Client: The target is PGDYG protein, with this sequence: MNYKVEVKCQAVQFDGNLVNMPNWFLDRFAVAKQNNEWLLFDDDNGESVIQLGDYVVLYPDDGLEIVPADVFATRFTAYA

The starting nanobody, numbered sequentially along its chain, is: QVQLVESGGGLVQAGGSLRLSCAASGSISEISQSGWYRQAPGKERELVAAILSGGRTNYADSVKGRFTISRDNAKNTVYLQMNSLKPEDTAVYYCNFIVRREDPYGSYQNDYWGKGTPVTVSS

The predicted pose of the binder on its target:
């Protein structure tokens, strides 16, 4: 038997400008630009490379995913 | 206008300790994050530590276990306790506050930076 489940998440597109980030982002992550790379700092996962335009996705279990914009557009759907 | 004033830097022998302080002048609204960054000559400014509004902390791998960030919300002051200092820690240390205001369009605060406090760790 094949099953699927719908999972709701929060997401924001990273633009390199922390003042544009929502509170849930700022409550968990710091960022810095080092050696021409953006780094996302998370005490649970350490340092991750992030690109401008990537989406940062936060799942209900506090799981984190960094998703390129084109992949995000195909995998995620906004809901009301 | 908000001013950040760092203090506590100086010259210290390798293996020693320093405690940096950064105080915001004036009345500021809700702080989203505070952090310490450092810049050695010829290098880019890098994150050292951040403390988030909920109290979570983030550290660069190079300082984990040696440095501790903390804050006093009543004084709008953030601290960096630096232990087991190495010559590689030599830099100018800058504090940063991100201050968030709510508004209907999601408009936001400025990030504020101190002028920096030099730290020199001799071998």
């Amino acid at each position: 038997m094949n099953y699927k489940v719908e999972v709701k998440c929060q997401a924001v597109q990273f633009d390199g400008n922390l003042v544009n980030m929502p509170n849930w982002f700022l409550d968990r992550f710091a960022v810095a630009k080092q050696n021409n790379e953006w780094l996302l700092f998370d005490d649970d996962n350490g340092e991750s490379v992030i690109q401008l335009g990537d989406y940062v996705v936060l799942y209900p279990d506090d799981g984190l995913e960094i998703v390129p914009a084109d992949v995000f557009a195909t995998r995620f759907t906004a809901y009301a | 206008q908000v001013q950040l004033v760092e203090s506590g830097g100086g010259l210290v022998q390798a293996g020693g300790s320093l405690r940096l302080s950064c105080a915001a002048s004036g009345s500021i609204s809700e702080i989203s994050q505070s952090g310490w960054y450092r810049q050695a000559p010829g290098k880019e400014r890098e994150l050292v530590a951040a403390i988030l509004s909920g109290g979570r902390t983030n550290y660069a791998d190079s300082v984990k276990g040696r440095f501790t960030i903390s804050r006093d919300n009543a004084k709008n002051t953030v601290y960096l306790q630096m232990n087991s200092l190495k010559p590689e820690d030599t830099a100018v240390y800058y504090c940063n506050f991100i201050v968030r205001r709510e508004d209907p369009y999601g408009s936001y605060q400025n990030d504020y930076w101190g002028k920096g406090t030099p730290v020199t760790v001799s071998s």

Consultant: All the structures and binding outcomes we discuss are computed predictions, not measurements.

Client: What does Y108F do in the nanobody's CDR3?

Consultant: It is predicted to be harmless. Neither ring makes steady contact with the target, so the hydroxyl seems dispensable. Binder R56 loses a salt bridge to target D44 at no evident cost. The parent sequence stays.

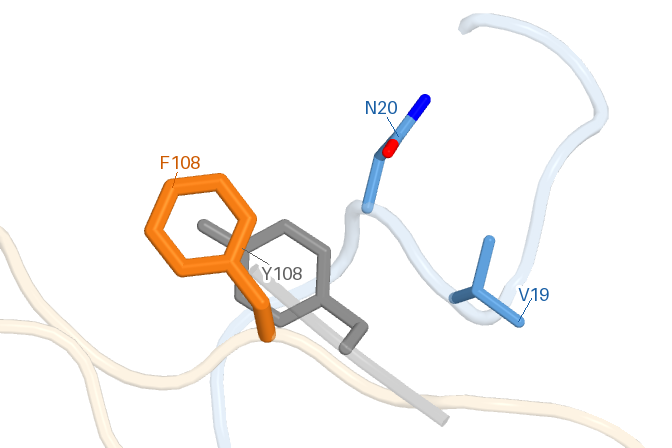
Y108F near target V19 and N20, with the old side chain gray, the new one orange and target residues blue. In every panel, a dashed line is a polar contact in that particular model; the discussion ignores those that don't recur across predictions.

Client: And Y108H?

Consultant: The computed effect is neutral, so Y108 remains. Histidine is smaller and can carry a charge, but it too finds no lasting partner on the target.

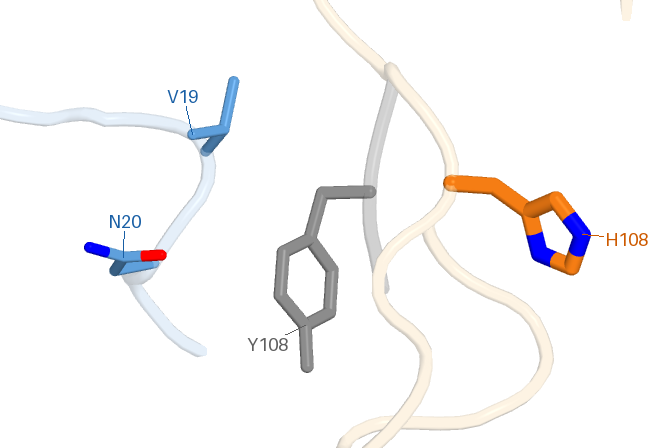
Y108H near target V19 and N20.

Client: What about R101Y, also in CDR3?

Consultant: This mutation is predicted to stabilize the complex and joins the parent sequence. Neither arginine nor tyrosine steadily touches the target, so direct contacts don't explain the gain. Elsewhere, framework L47 now meets target A30. An effect on loop shape or charge is possible, but that is conjecture.

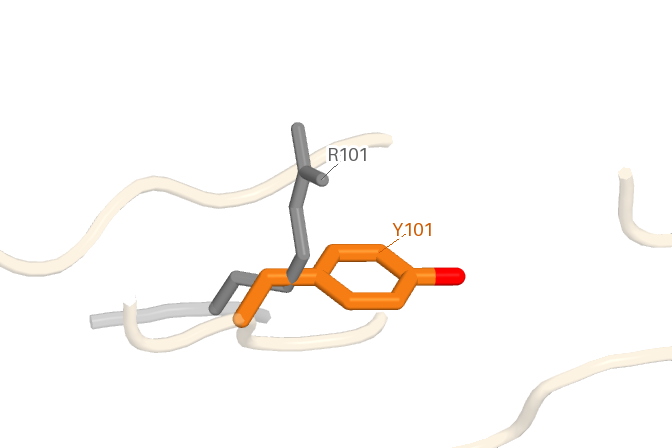
R101Y, with no target residue close enough to draw.

Client: How does Q33V fare in CDR1?

Consultant: It is expected to hurt and is dropped. Glutamine hydrogen-bonds to the backbone of target L26 and F29 and rests against A30. Valine's side chain cannot make such bonds, and the nanobody adopts a different pose, with V33 against target F41. The amide probably helps position the binder.

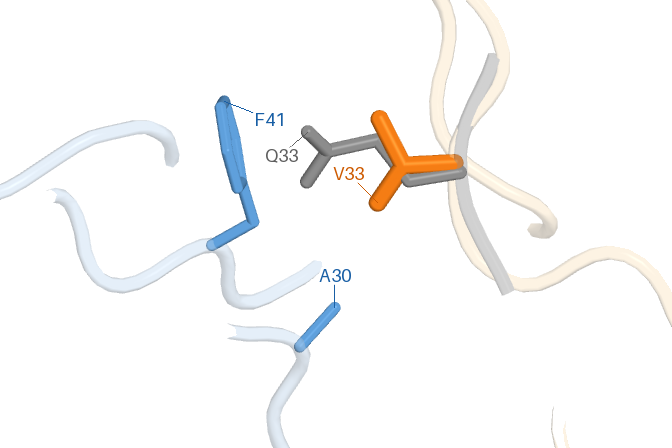
Q33V with target A30 and F41, the old binder laid onto the new pose.

Client: What happens with R100Y in CDR3?

Consultant: It is predicted to make little difference and isn't kept. Arginine touches and hydrogen-bonds to target N23, whereas tyrosine lies against V19. The interface also shifts: binder Q33 trades its backbone partners L26 and F29 for V31, and binder S32 leaves target L26. Framework Y37 and E44 reach target A32 and N35, respectively. Gains and losses appear to cancel.

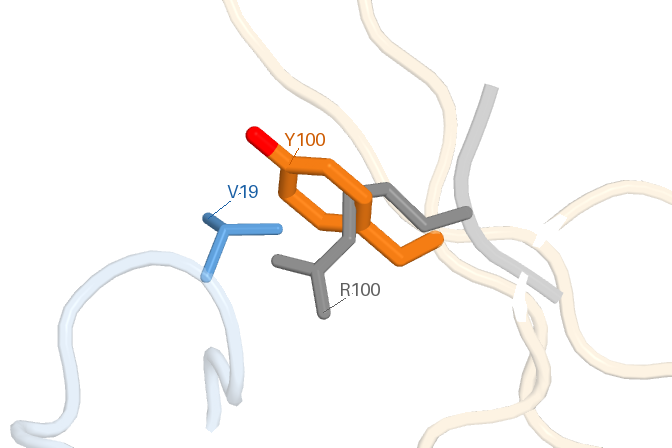
R100Y with target V19, the old binder laid onto the new pose.

Client: And S32R in CDR1?

Consultant: The prediction is essentially unchanged, so serine stays. Arginine keeps the contact with target L26 and adds a salt bridge to D27, while binder Q109 bonds to the target's V19 backbone. However, binder L47 and R100 lose close contact with target A30 and N23. A new charge pair need not yield a net gain.

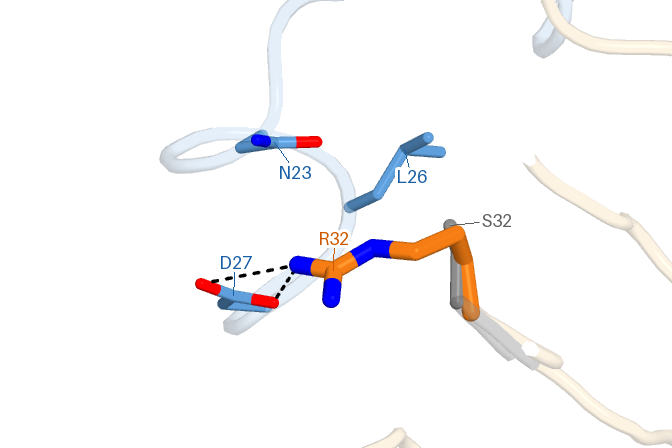
S32R with target N23, L26 and D27.

Client: What does Q33L do?

Consultant: It is predicted to destabilize the complex and is set aside. No reliable binding arrangement emerges, so leucine's contacts can't be described. Like valine, it lacks the amide that bonds to target L26 and F29. Since leucine is close to glutamine in size, polarity looks more important here than bulk.

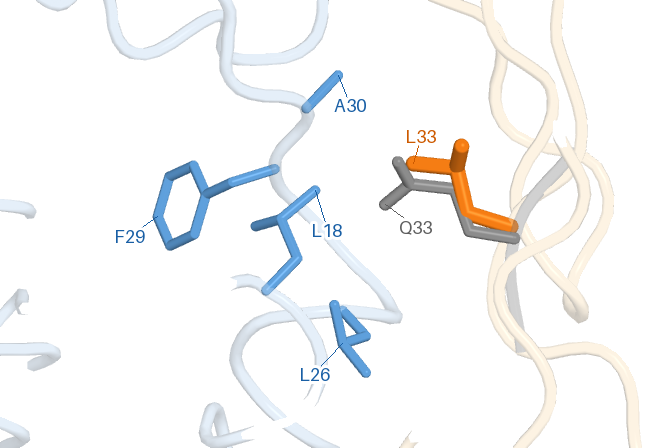
Q33L with target L18, L26, F29 and A30, the variant laid onto the earlier design's pose.

Client: How about D111M in CDR3?

Consultant: This trial is computed to be neutral and isn't carried forward. Aspartate sits against target V19, and methionine against neighboring L18. Binder E44 and Q109 gain hydrogen bonds to the target backbone at N35 and V19. Even with those, a hydrophobic side chain here brings no clear advantage.

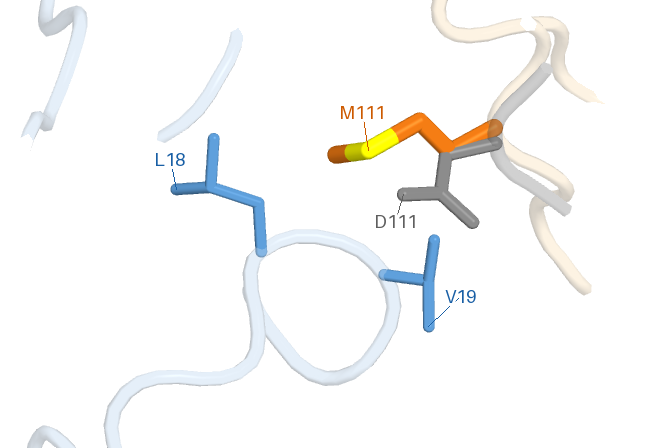
D111M with target L18 and V19.

Client: What comes of Y59V in CDR2?

Consultant: It is predicted to be harmless, though not adopted. Tyrosine only grazes target F41, and valine has no steady contact, so there seems little to lose. Binder Q109 again bonds to the target's V19 backbone.

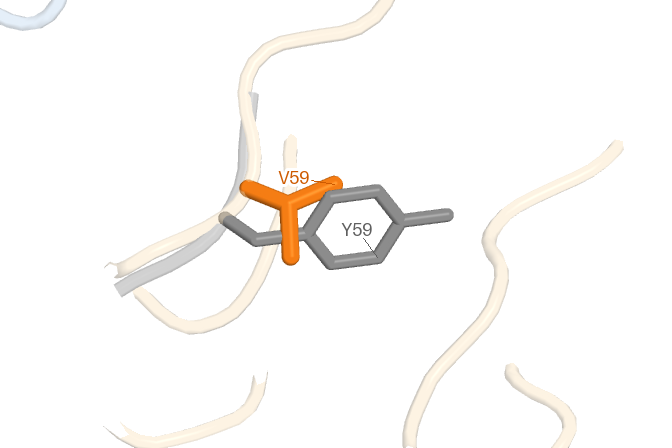
Y59V, with no target residue close enough to draw.

Client: And D111P?

Consultant: That is predicted to be very harmful, and D111 stays. Aspartate touches target V19, but the proline variant has no trustworthy docking position. Because methionine is tolerated, the lost charge is an unlikely cause. More plausibly, proline's rigid ring and missing backbone NH distort this end of CDR3.

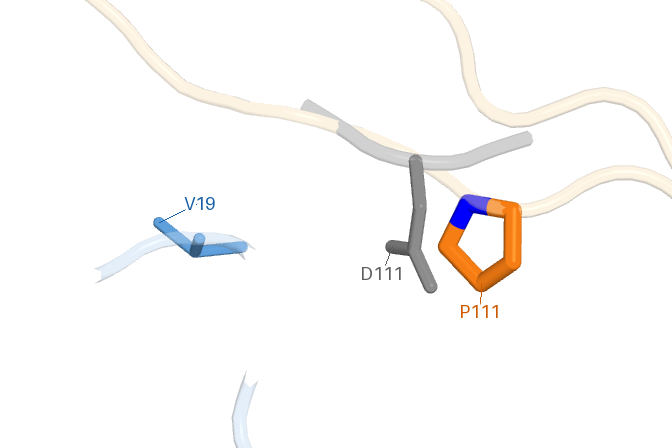
D111P with target V19.

Client: What is the outcome for Y59D?

Consultant: It is expected neither to help nor to hurt, leaving the parent sequence as it is. The faint contact with target F41 disappears, and the added negative charge finds no steady partner.

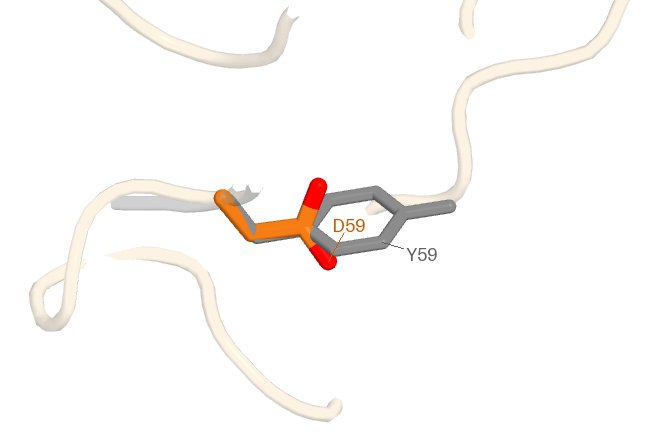
Y59D, with no target residue close enough to draw.

Client: And Y59N?

Consultant: No real change is predicted, so tyrosine remains. Asparagine brushes target F41 much as tyrosine does, and the bond from binder Q109 to target V19 reappears. With hydrophobic, charged and polar replacements all tolerated, position 59 seems peripheral to binding.

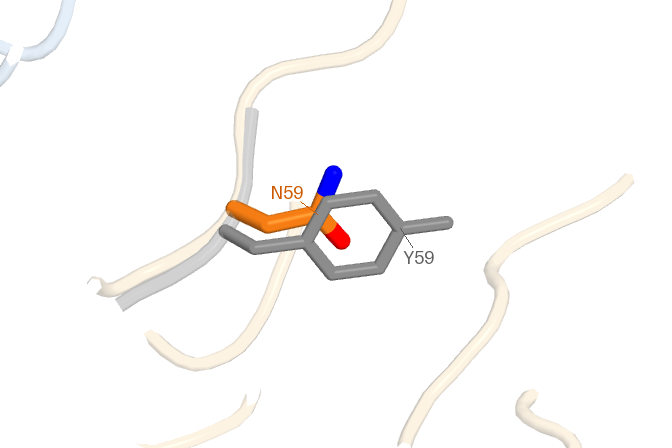
Y59N, with no target residue close enough to draw.

Client: What does Q109E do in CDR3?

Consultant: It is computed to be favorable and enters the parent sequence. Glutamine touches target V19 and bonds to the M21 backbone. Glutamate instead nestles against N17, L18 and V19, bonding to the backbone of L18 and V19. A carboxylate suits the exposed NH groups at the start of a helix, which may be what it finds here.

The interface shifts too. Binder Q33 switches from the target's L26 and F29 backbone to V31, binder S32 leaves target L26, and framework Y37 and E44 meet target A32 and N35. R100Y produces a similar shift without benefit, which points to the glutamate's own contacts as the likelier cause.

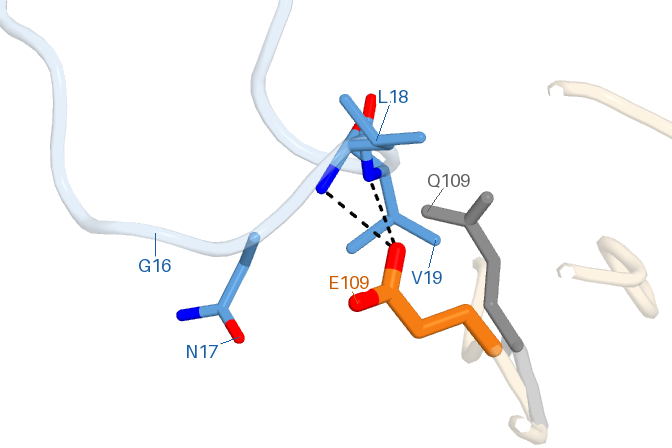
Q109E with target G16, N17, L18 and V19, the old binder laid onto the new pose.

Client: How does N58I fare in CDR2?

Consultant: The mutation is computed to be unfavorable and is discarded. Asparagine touches target A30 and F41 and hydrogen-bonds to the A30 backbone and to D43. Isoleucine lies against F29, F41, D42 and D43 but forms no hydrogen bonds, putting a nonpolar group beside acidic residues.

Binder Q33 also returns to target L26 and F29, while binder Y37 takes over bonding to the V31 backbone. Framework E44 and L47 lose touch with target N35 and A32. Hydrophobic contact apparently cannot replace asparagine's polar anchoring.

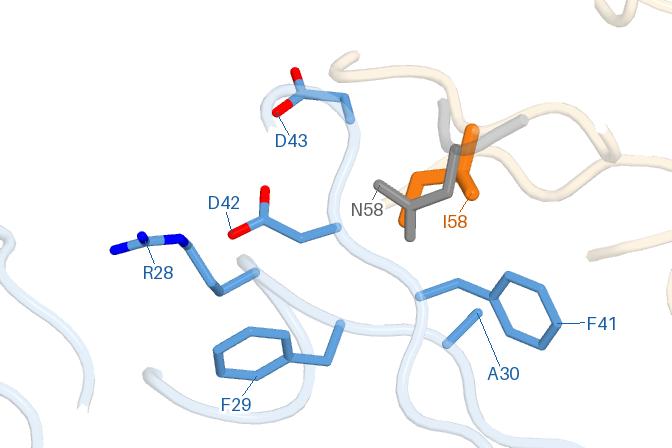
N58I with target R28, F29, A30, F41, D42 and D43.

Client: What about S32L?

Consultant: It is expected to help, and the parent sequence takes it on. In the current pose, serine only skims target L18. Leucine fits against both L18 and V19, and binder Q33 now touches L18 too. Covering this hydrophobic patch probably explains the gain. S32R was tested when this position faced target L26, so the two aren't a direct comparison.

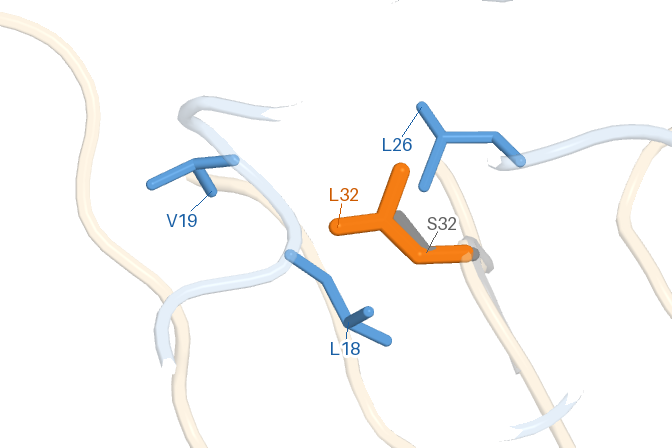
S32L with target L18, V19 and L26.

Client: And S53Y in CDR2?

Consultant: Its predicted effect is negligible, so serine stays. Serine's hydrogen bond to target D27 gives way to contact with L26 and a backbone-to-backbone bond with it, while binder G54 bonds to D27 through its own backbone. Binder D61 moves away from the like-charged target E47, but binder E109 loses its close fit with target L18. It looks like an even trade.

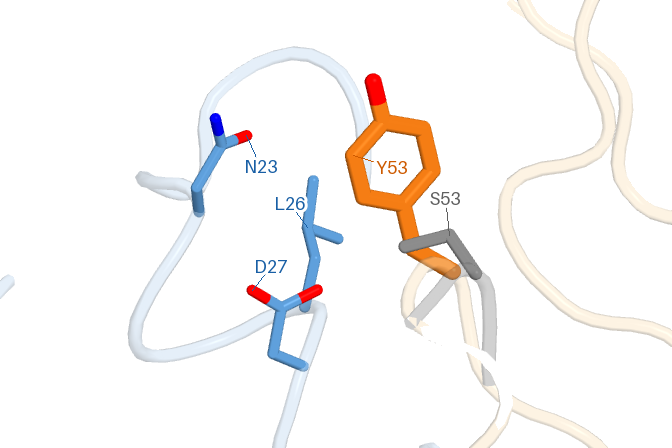
S53Y with target N23, L26 and D27.

Client: What does S53F give?

Consultant: It is predicted to be harmless, but isn't retained. Phenylalanine makes the same contacts with target L26 as tyrosine, binder G54 again takes over at target D27, and binder D61 again leaves target E47. Tyrosine's hydroxyl therefore seems unimportant, and neither ring outdoes serine.

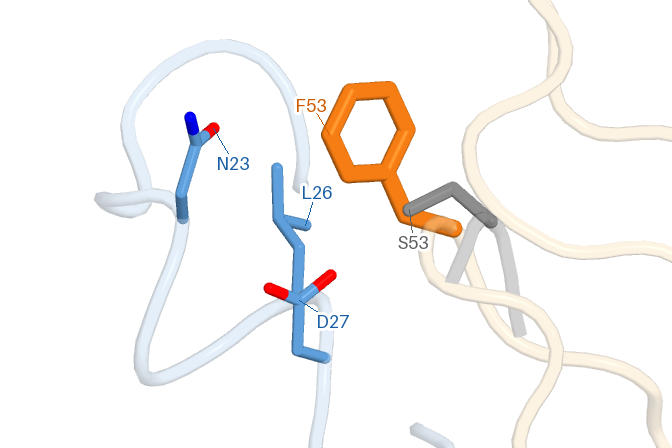
S53F with target N23, L26 and D27.

Client: What happens with S107G in CDR3?

Consultant: It is predicted to destabilize the complex and isn't kept. Serine only lightly touches target V19, and glycine has no steady contact. Elsewhere, binder N58 loses its bond to the target's A30 backbone, and binder E109 loses contact with target N17. New contacts from binder L32 and N110 to target L26 and V19 don't compensate, nor does separating binder D61 from target E47. Glycine may loosen the loop that presents E109.

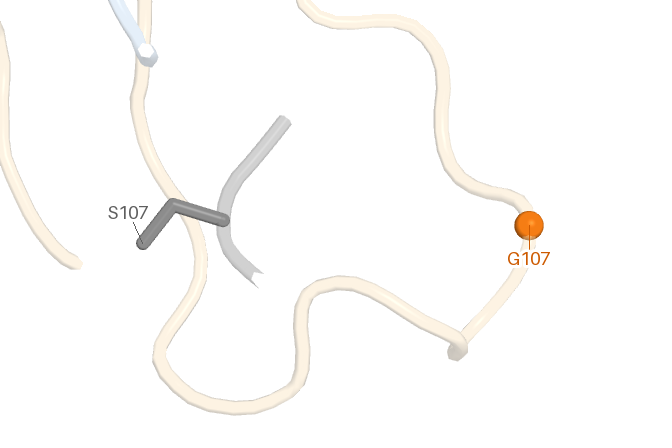
S107G, the old binder laid onto the new pose, with no target residue close enough to draw.

Client: Which design is best overall?

Consultant: The one carrying R101Y, Q109E and S32L. Its predicted binding is far better than the starting nanobody's, though confidence in the modelled interface is moderate.

Its sequence is: QVQLVESGGGLVQAGGSLRLSCAASGSISEILQSGWYRQAPGKERELVAAILSGGRTNYADSVKGRFTISRDNAKNTVYLQMNSLKPEDTAVYYCNFIVRYEDPYGSYENDYWGKGTPVTVSS

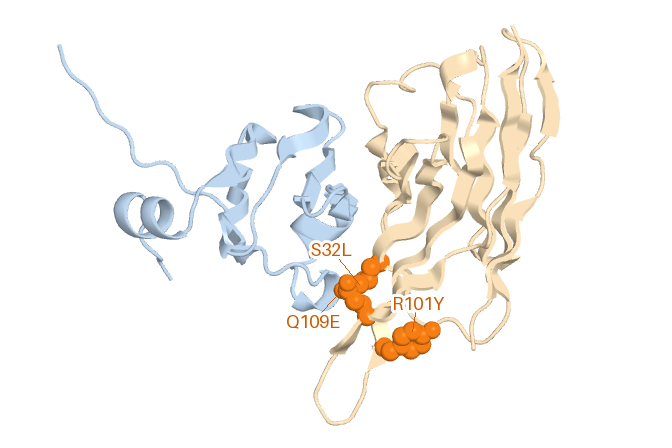
The final complex, with the target pale blue, the binder pale orange and side chains that differ from the start as orange spheres.

Client: So what does this target want from a binder?

Consultant: The predictions favor covering target L18 and V19 while hydrogen-bonding to exposed backbone. On the binder, that means a hydrophobic leucine at 32, glutamate at 109 for the L18 and V19 backbone, and amides at 33 and 58 for the V31 and A30 backbone. Tyrosine is preferred to arginine at 101, for unclear reasons.

Binder L47 against target A32 and F41, L52 against R28 through A30, and I98 against L18 supply further hydrophobic contact, although none of them is varied in these trials. Binder positions 53, 59, 100 and 108 tolerate the replacements tried.

The predictions argue against aliphatic replacements for binder Q33 or N58, glycine at 107 and, above all, proline at 111.